Researcher: The target is a bacterial HEPN domain-containing protein: MKDKSDIVKAWIRKAENDLINATNSINIKPKPPLDTVCFHAQQCAEKYLKAYLVQCGINFEKTHDLGELVLLAAKVDGDFQEIIDISEKLTDYAVDIRYPLLLEEPTEEEARETIEMAEKIKEFVLSKLPR

The starting nanobody, numbered sequentially along its chain, is: QVQLQESGGGLVQAGGSLRLSCKASGIFVDFNKMTWYRQAPGKERELVALITDNGFADTVDSVKGRFTISRDNVQNTVYLEMNNLKPEDTAVYYCNARDFALRASYWGQGTQVTVSS

Backbone model:
Amino acid sequence: MKDKSDIVKAWIRKAENDLINATNSINIKPKPPLDTVCFHAQQCAEKYLKAYLVQCGINFEKTHDLGELVLLAAKVDGDFQEIIDISEKLTDYAVDIRYPLLLEEPTEEEARETIEMAEKIKEFVLSKLPR
Amino acid sequence: QVQLQESGGGLVQAGGSLRLSCKASGIFVDFNKMTWYRQAPGKERELVALITDNGFADTVDSVKGRFTISRDNVQNTVYLEMNNLKPEDTAVYYCNARDFALRASYWGQGTQVTVSS
Repeated sequence: MKDKSDIVKAWIRKAENDLINATNSINIKPKPPLDTVCFHAQQCAEKYLKAYLVQCGINFEKTHDLGELVLLAAKVDGDFQEIIDISEKLTDYAVDIRYPLLLEEPTEEEARETIEMAEKIKEFVLSKLPR
Repeated sequence: QVQLQESGGGLVQAGGSLRLSCKASGIFVDFNKMTWYRQAPGKERELVALITDNGFADTVDSVKGRFTISRDNVQNTVYLEMNNLKPEDTAVYYCNARDFALRASYWGQGTQVTVSS
């Protein structure tokens, strides 16, 4: 049976794979898949937040809502309020590839912004995890 | 065109209660998430509570045990029950609604809550 530390590391490894996918895909020419870039940026942030909740022993529902995850984390560490706004913005991109006919395509600027938001959430969560 | 209208604000003495409502109207008003924010004078807007279509409902710690968010999907209305109000709860309260399929976010105009000591 894997212990908590192994589960946390597994979540982080998967989150990093999502970040790699986003940062590489935005450079695809001639037309990067911008909706997919945004989705992986959101998945990176989602998995980092879930890694933190696992570390804290907090149960969470099957969800892609980053605000929900941040509110759960904030019960342990109120500093998580600092990332609620970027988490709320990034949450919108959780559903883009599963609802293909109802979304406007993101702009390249929006896609770059989602990567930046994911990196900020990653850095914040890592600052709260033990080393 | 989607419109959110908050109501239920007002002046109340400390220890009192208010119930805020946010009614959504318009075509295709089927939101995945509804959120209450507040903004006090000279401060940044802060999250107060959120409720999702998967049944998650919760508040920030500063109002835990005093505020409760709930939703009536038949009437497309979200409520914020505010009990044991304190002067520090004085703010304009804003309702936000999100439609993930459209990647759309809508804001109400806000309702003032003033808690006197």

Modeller: All structures and outcomes here are computed predictions, untested by experiment.

Researcher: Does the Phe56His/Phe100Asn/Arg103Asn mutant retain less affinity than our template, the starting nanobody?

Modeller: Yes, it is predicted to retain less. In the template, CDR2's Phe56 rests against target Glu68 and Leu72. In CDR3, Phe100 lies on target Thr91 and Val95, while Arg103 meets Asp92 and Tyr93 and hydrogen-bonds to Glu104's backbone. Smaller polar replacements probably cover these surfaces poorly, but the mutant has no reliable pose and no single substitution can be blamed.

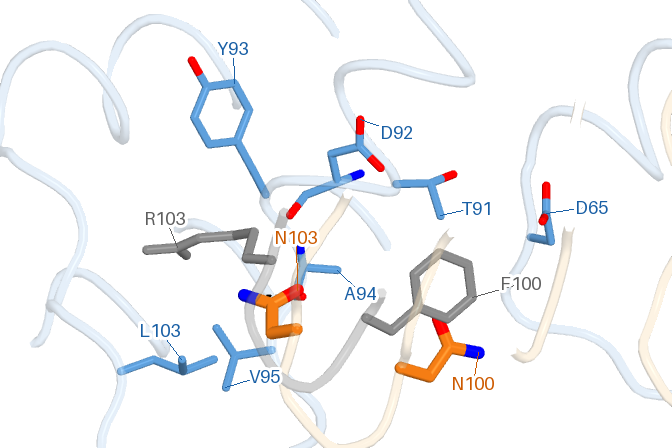
Arg103Asn and Phe100Asn near target Thr91, Asp92, Tyr93 and Val95, with old side chains gray, new ones orange and target residues blue. Each close-up shows one of several predicted models, with close polar atoms joined by dashes; only those that persist from model to model count as bonds in the text.

Researcher: Is Phe56His/Arg98Glu tolerated without loss of affinity?

Modeller: No, predicted affinity is lost. Arg98 in CDR3 forms salt bridges with target Glu88 and Asp92, so glutamate would turn attraction into repulsion. That is only an inference, since the mutant's placement is uncertain and Phe56 changes too.

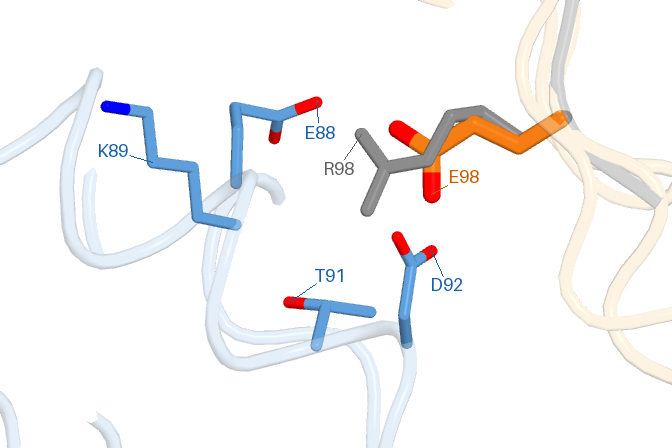
Arg98Glu, overlaid on the template's pose, near target Glu88 and Asp92.

Researcher: Does Thr52Ile gain or lose affinity?

Modeller: Neither; predicted affinity is about unchanged. Thr52 in CDR2 only grazes target Asp65, whereas isoleucine packs against it. Binder Asn54 also gains a hydrogen bond to target Glu68, and binder Leu47 and Phe56 reach Glu88 and Leu71, respectively. The extra contacts bring no clear benefit, so the template stays.

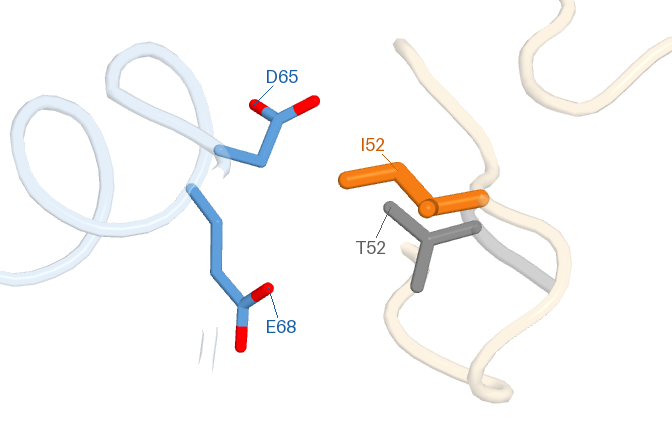
Thr52Ile beside target Asp65 and Glu68.

Researcher: Tell me plainly whether Lys33Val/Thr52Arg/Phe100Trp helps or harms binding.

Modeller: It harms predicted binding. Lys33 in CDR1 pairs with target Asp65 and Glu88, salt bridges that valine cannot make. The bulkier residues at binder positions 52 and 100 may also crowd the interface, but without a dependable pose these effects can't be separated.

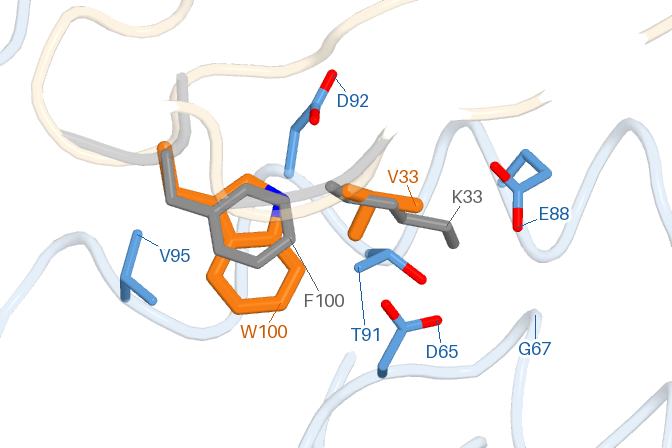
Phe100Trp and Lys33Val, overlaid on the template's pose, near target Asp65, Glu88, Thr91 and Val95.

Researcher: Would Ala101Phe hurt how this binder sticks?

Modeller: Yes, it's predicted to hurt. Ala101 in CDR3 just brushes target Leu102 and Leu103. An aromatic ring could suit those leucines chemically, yet no convincing complex emerges, perhaps because there is too little room.

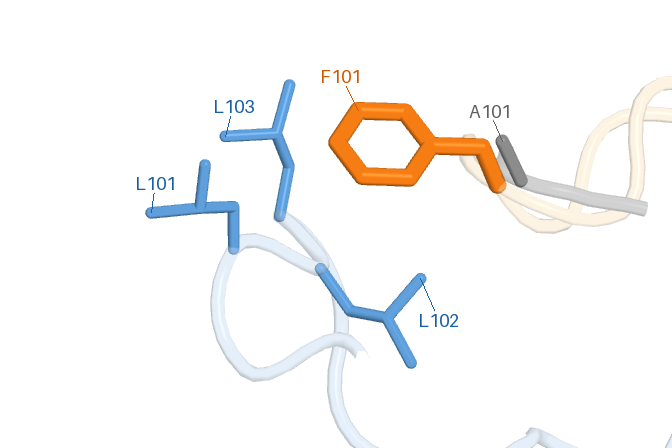
Ala101Phe near target Leu101, Leu102 and Leu103.

Researcher: Does Ala101Leu leave less affinity than the template has?

Modeller: Yes, less is predicted. Alanine's light contact with the target leucines again gives way to an unresolved pose. Both larger hydrophobic residues fare worse, suggesting that this loop position needs a small side chain.

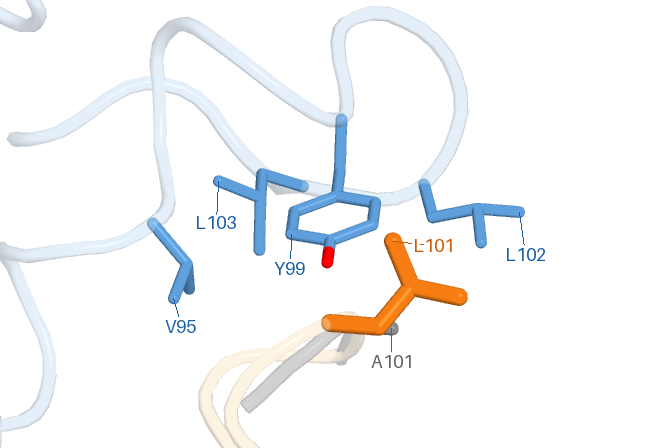
Ala101Leu, overlaid on the template's pose, near target Val95, Tyr99, Leu102 and Leu103.

Researcher: Can the binder take Leu102Ile/Arg103Gln without losing affinity?

Modeller: No, modelled affinity drops, and the binding geometry becomes unclear. Binder Leu102 in CDR3 hardly meets target Leu102, while Arg103 lies against target Asp92 and Tyr93. Glutamine gives up reach and positive charge on an acidic surface, a plausible cause, though neither substitution is isolated.

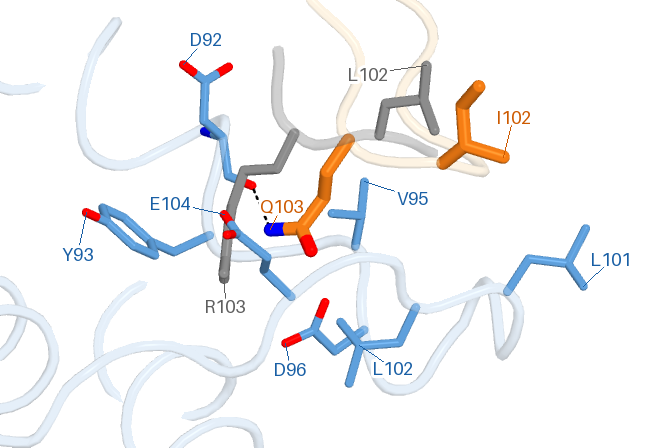
Arg103Gln and Leu102Ile near target Asp92, Tyr93, Leu102 and Glu104.

Researcher: Does affinity rise or fall with Thr59Ile?

Modeller: It is predicted to fall. Thr59 in CDR2 has no persistent target contact, and the mutant cannot be placed with confidence. The contacts don't explain this loss.

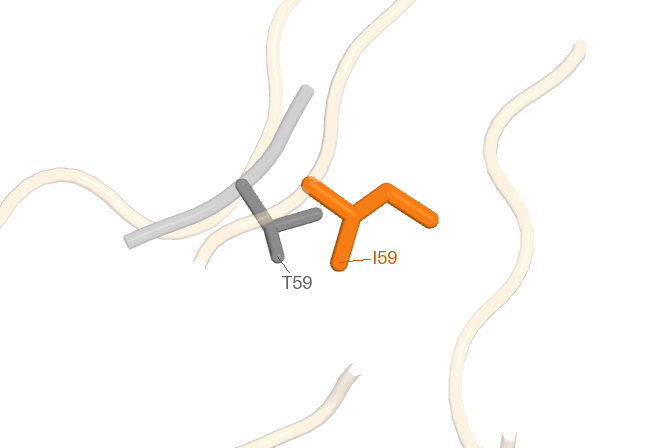
Thr59Ile, with no target residue close enough to be drawn.

Researcher: Is Lys33His a help or a harm?

Modeller: A harm to predicted binding, with no settled pose. Histidine is shorter than lysine and mostly uncharged at neutral pH, so it probably cannot sustain the salt bridges to target Asp65 and Glu88. This time the loss traces to binder position 33 alone.

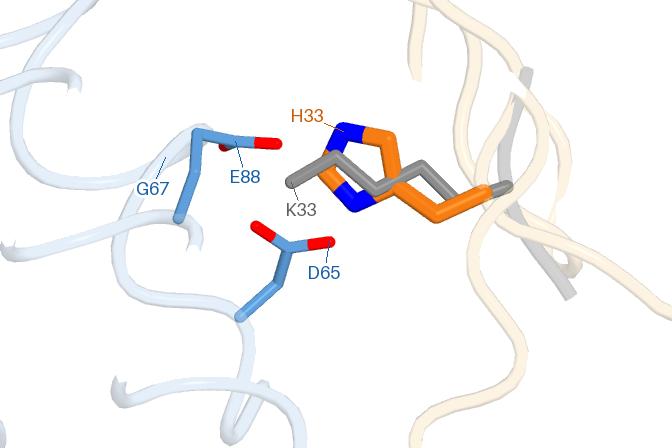
Lys33His, overlaid on the template's pose, near target Asp65 and Glu88.

Researcher: Would Thr52Arg by itself weaken binding?

Modeller: Yes, it's expected to. Threonine only skims target Asp65, and arginine yields no trustworthy pose despite its complementary charge. Since isoleucine fits here, the site may accept a compact side chain but not a long, charged one.

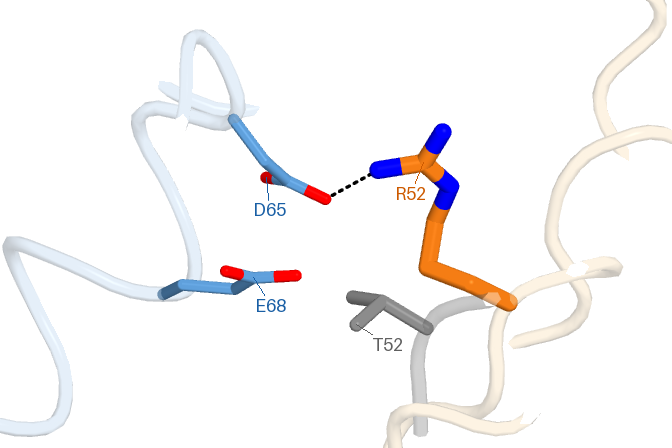
Thr52Arg beside target Asp65 and Glu68.

Researcher: Does Lys33Gln/Asn54Arg/Ala104Leu hold less affinity than the template?

Modeller: Yes, less by prediction, and its pose is in doubt. Asn54 in CDR2 lightly touches target Lys62, Thr63 and Glu68, while Ala104 in CDR3 makes no lasting contact. Losing binder Lys33's charge fits the earlier results, although the other substitutions may contribute.

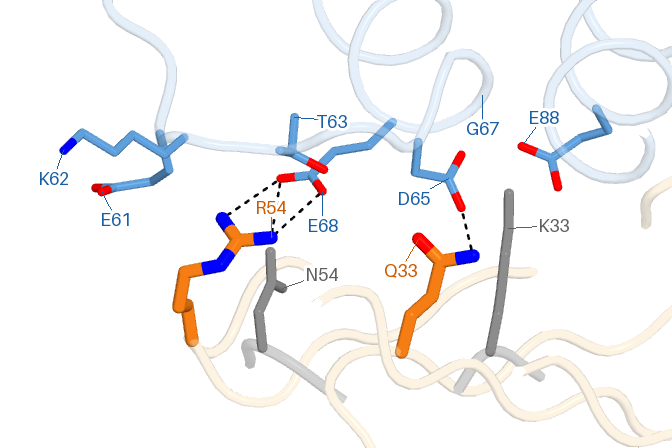
Lys33Gln and Asn54Arg near target Lys62, Thr63, Asp65, Glu68 and Glu88.

Researcher: Is Asp30Gly/Phe100Tyr/Leu102Val tolerated with affinity intact?

Modeller: Yes, and predicted affinity even improves. Binder Tyr100 keeps the ring's packing on target Thr91 and Val95 and adds a hydrogen bond to Asp65, which its hydroxyl makes possible. Binder Val102 grazes target Leu103 instead of Leu102, and CDR1 position 30 still has no steady contact.

Elsewhere, binder Leu47 and Thr59 gain backbone hydrogen bonds with target Gln81 and Lys75, respectively. Binder Asp58 settles against target Leu71, while binder Val60 leaves Gln81. Tyrosine is an appealing explanation, but the gain belongs to all three substitutions together, and this mutant becomes the template.

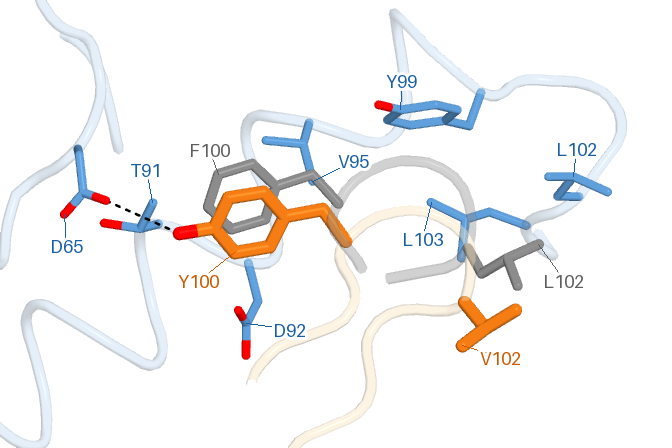
Phe100Tyr and Leu102Val near target Asp65, Thr91, Val95 and Leu103.

Researcher: On that template, does Thr52Ile/Tyr100His gain or lose affinity?

Modeller: It gains a great deal of predicted affinity. Binder Ile52 packs against target Asp65 and Glu68, which threonine only brushed. His100 stays on target Thr91, lets go of Val95 and hydrogen-bonds to Asp92 instead of Asp65. Binder Lys33 shifts its packing from Asp65 to Glu88.

A small ring that donates hydrogen bonds plausibly suits this acidic patch. Thr52Ile was neutral earlier, but on a different template, so histidine can't take sole credit. Both are carried forward.

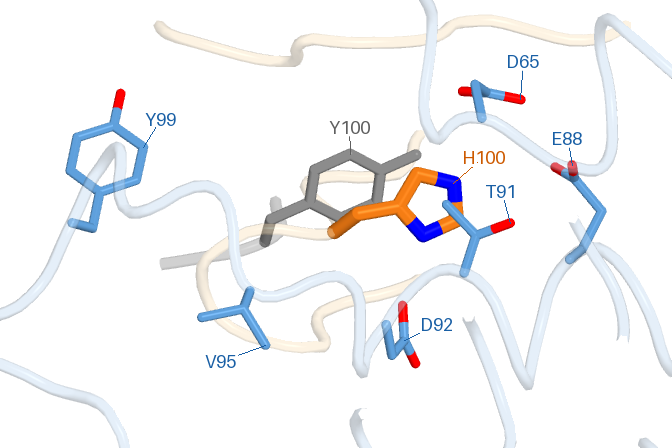
Tyr100His near target Asp65, Glu88, Thr91, Asp92 and Val95.

Researcher: Plainly, does Asp53Glu/Thr59Glu/Arg98Asn help or harm?

Modeller: It harms predicted binding severely, leaving no credible pose. Asp53 in CDR2 has no regular target contact, and Thr59 bonds to target Lys75 through the backbone. Asparagine cannot replace Arg98's salt bridges to target Glu88 and Asp92. That loss, plus added negative charge, is a likely but unisolated cause.

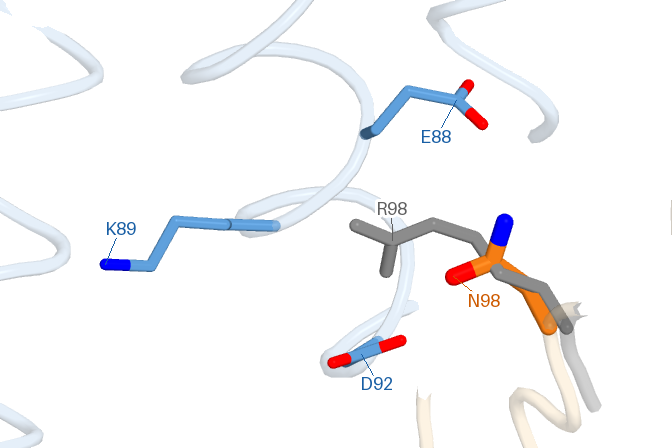
Arg98Asn, overlaid on the template's pose, near target Glu88, Lys89 and Asp92.

Researcher: Would Phe56Trp hurt the binder's grip?

Modeller: Yes, it's predicted to hurt badly. Phe56 now nestles against target Glu68, Leu71 and Leu72, whereas tryptophan gives no well-defined complex. Its double ring may be too large for this spot on the helix. Both mutants containing His56 also lost ground, consistent with a preference for phenylalanine.

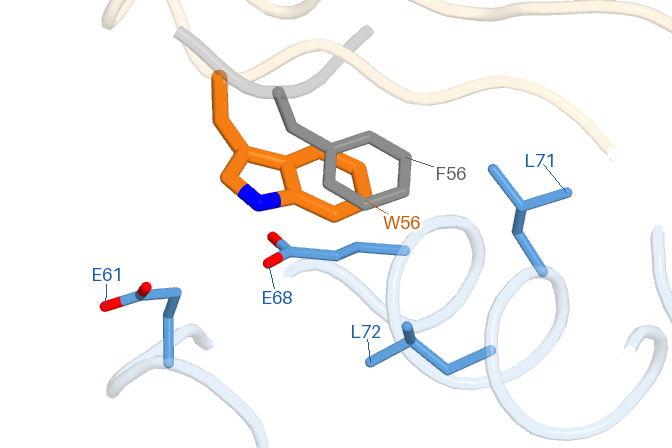
Phe56Trp near target Glu68, Leu71 and Leu72.

Researcher: Does Asp99Asn retain less affinity than the template?

Modeller: No, it is predicted to hold more, and it becomes the template. Neither residue at this CDR3 position touches the target consistently, so contacts don't explain the gain. Removing a negative charge may ease the approach to an acidic surface, or alter the loop's shape.

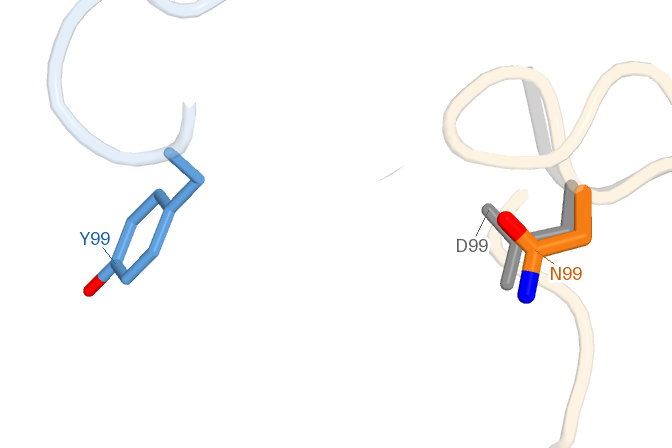
Asp99Asn near target Tyr99.

Researcher: Which design is best overall, and what does this target want?

Modeller: The best carries Asp30Gly/Thr52Ile/Asp99Asn/Phe100His/Leu102Val, with far better predicted binding than the start and a confidently modelled interface: QVQLQESGGGLVQAGGSLRLSCKASGIFVGFNKMTWYRQAPGKERELVALIIDNGFADTVDSVKGRFTISRDNVQNTVYLEMNNLKPEDTAVYYCNARNHAVRASYWGQGTQVTVSS

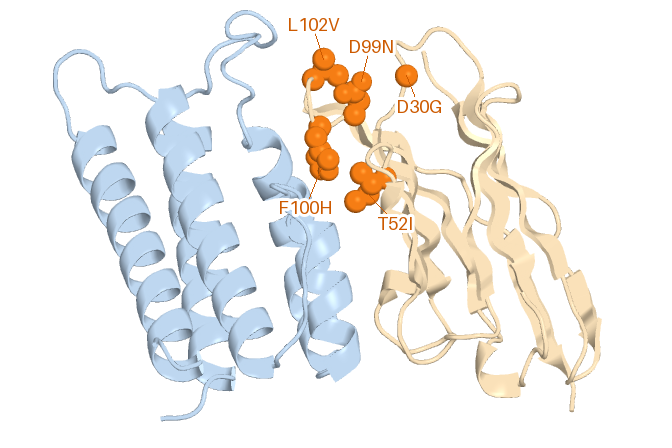
The final complex, with the target pale blue, the binder pale orange and side chains that differ from the start as orange spheres.

Modeller: The predictions favor long, positive side chains facing the target's acids: binder Lys33 with Asp65 and Glu88, and Arg98 with Glu88 and Asp92. Framework Arg45 also pairs with target Asp85, and binder Arg103 lies along target Asp92, Tyr93 and Leu103. Around target Leu71, Leu72 and Ile84, they favor hydrophobic cover from binder Leu47, Leu50 and Phe56, with binder Asp58 pairing with target Lys75 nearby.

They also favor compact Ile52 together with a hydrogen-bonding histidine at binder position 100, neutral Asn99 and small Ala101. They argue against removing the positive charge at binder positions 33, 98 or 103, though the last two were only changed in combinations. Also avoid isoleucine at 59, arginine at 52, tryptophan at 56 and bulky hydrophobic residues at 101: matching the target's chemistry appears to pay only when the side chain fits.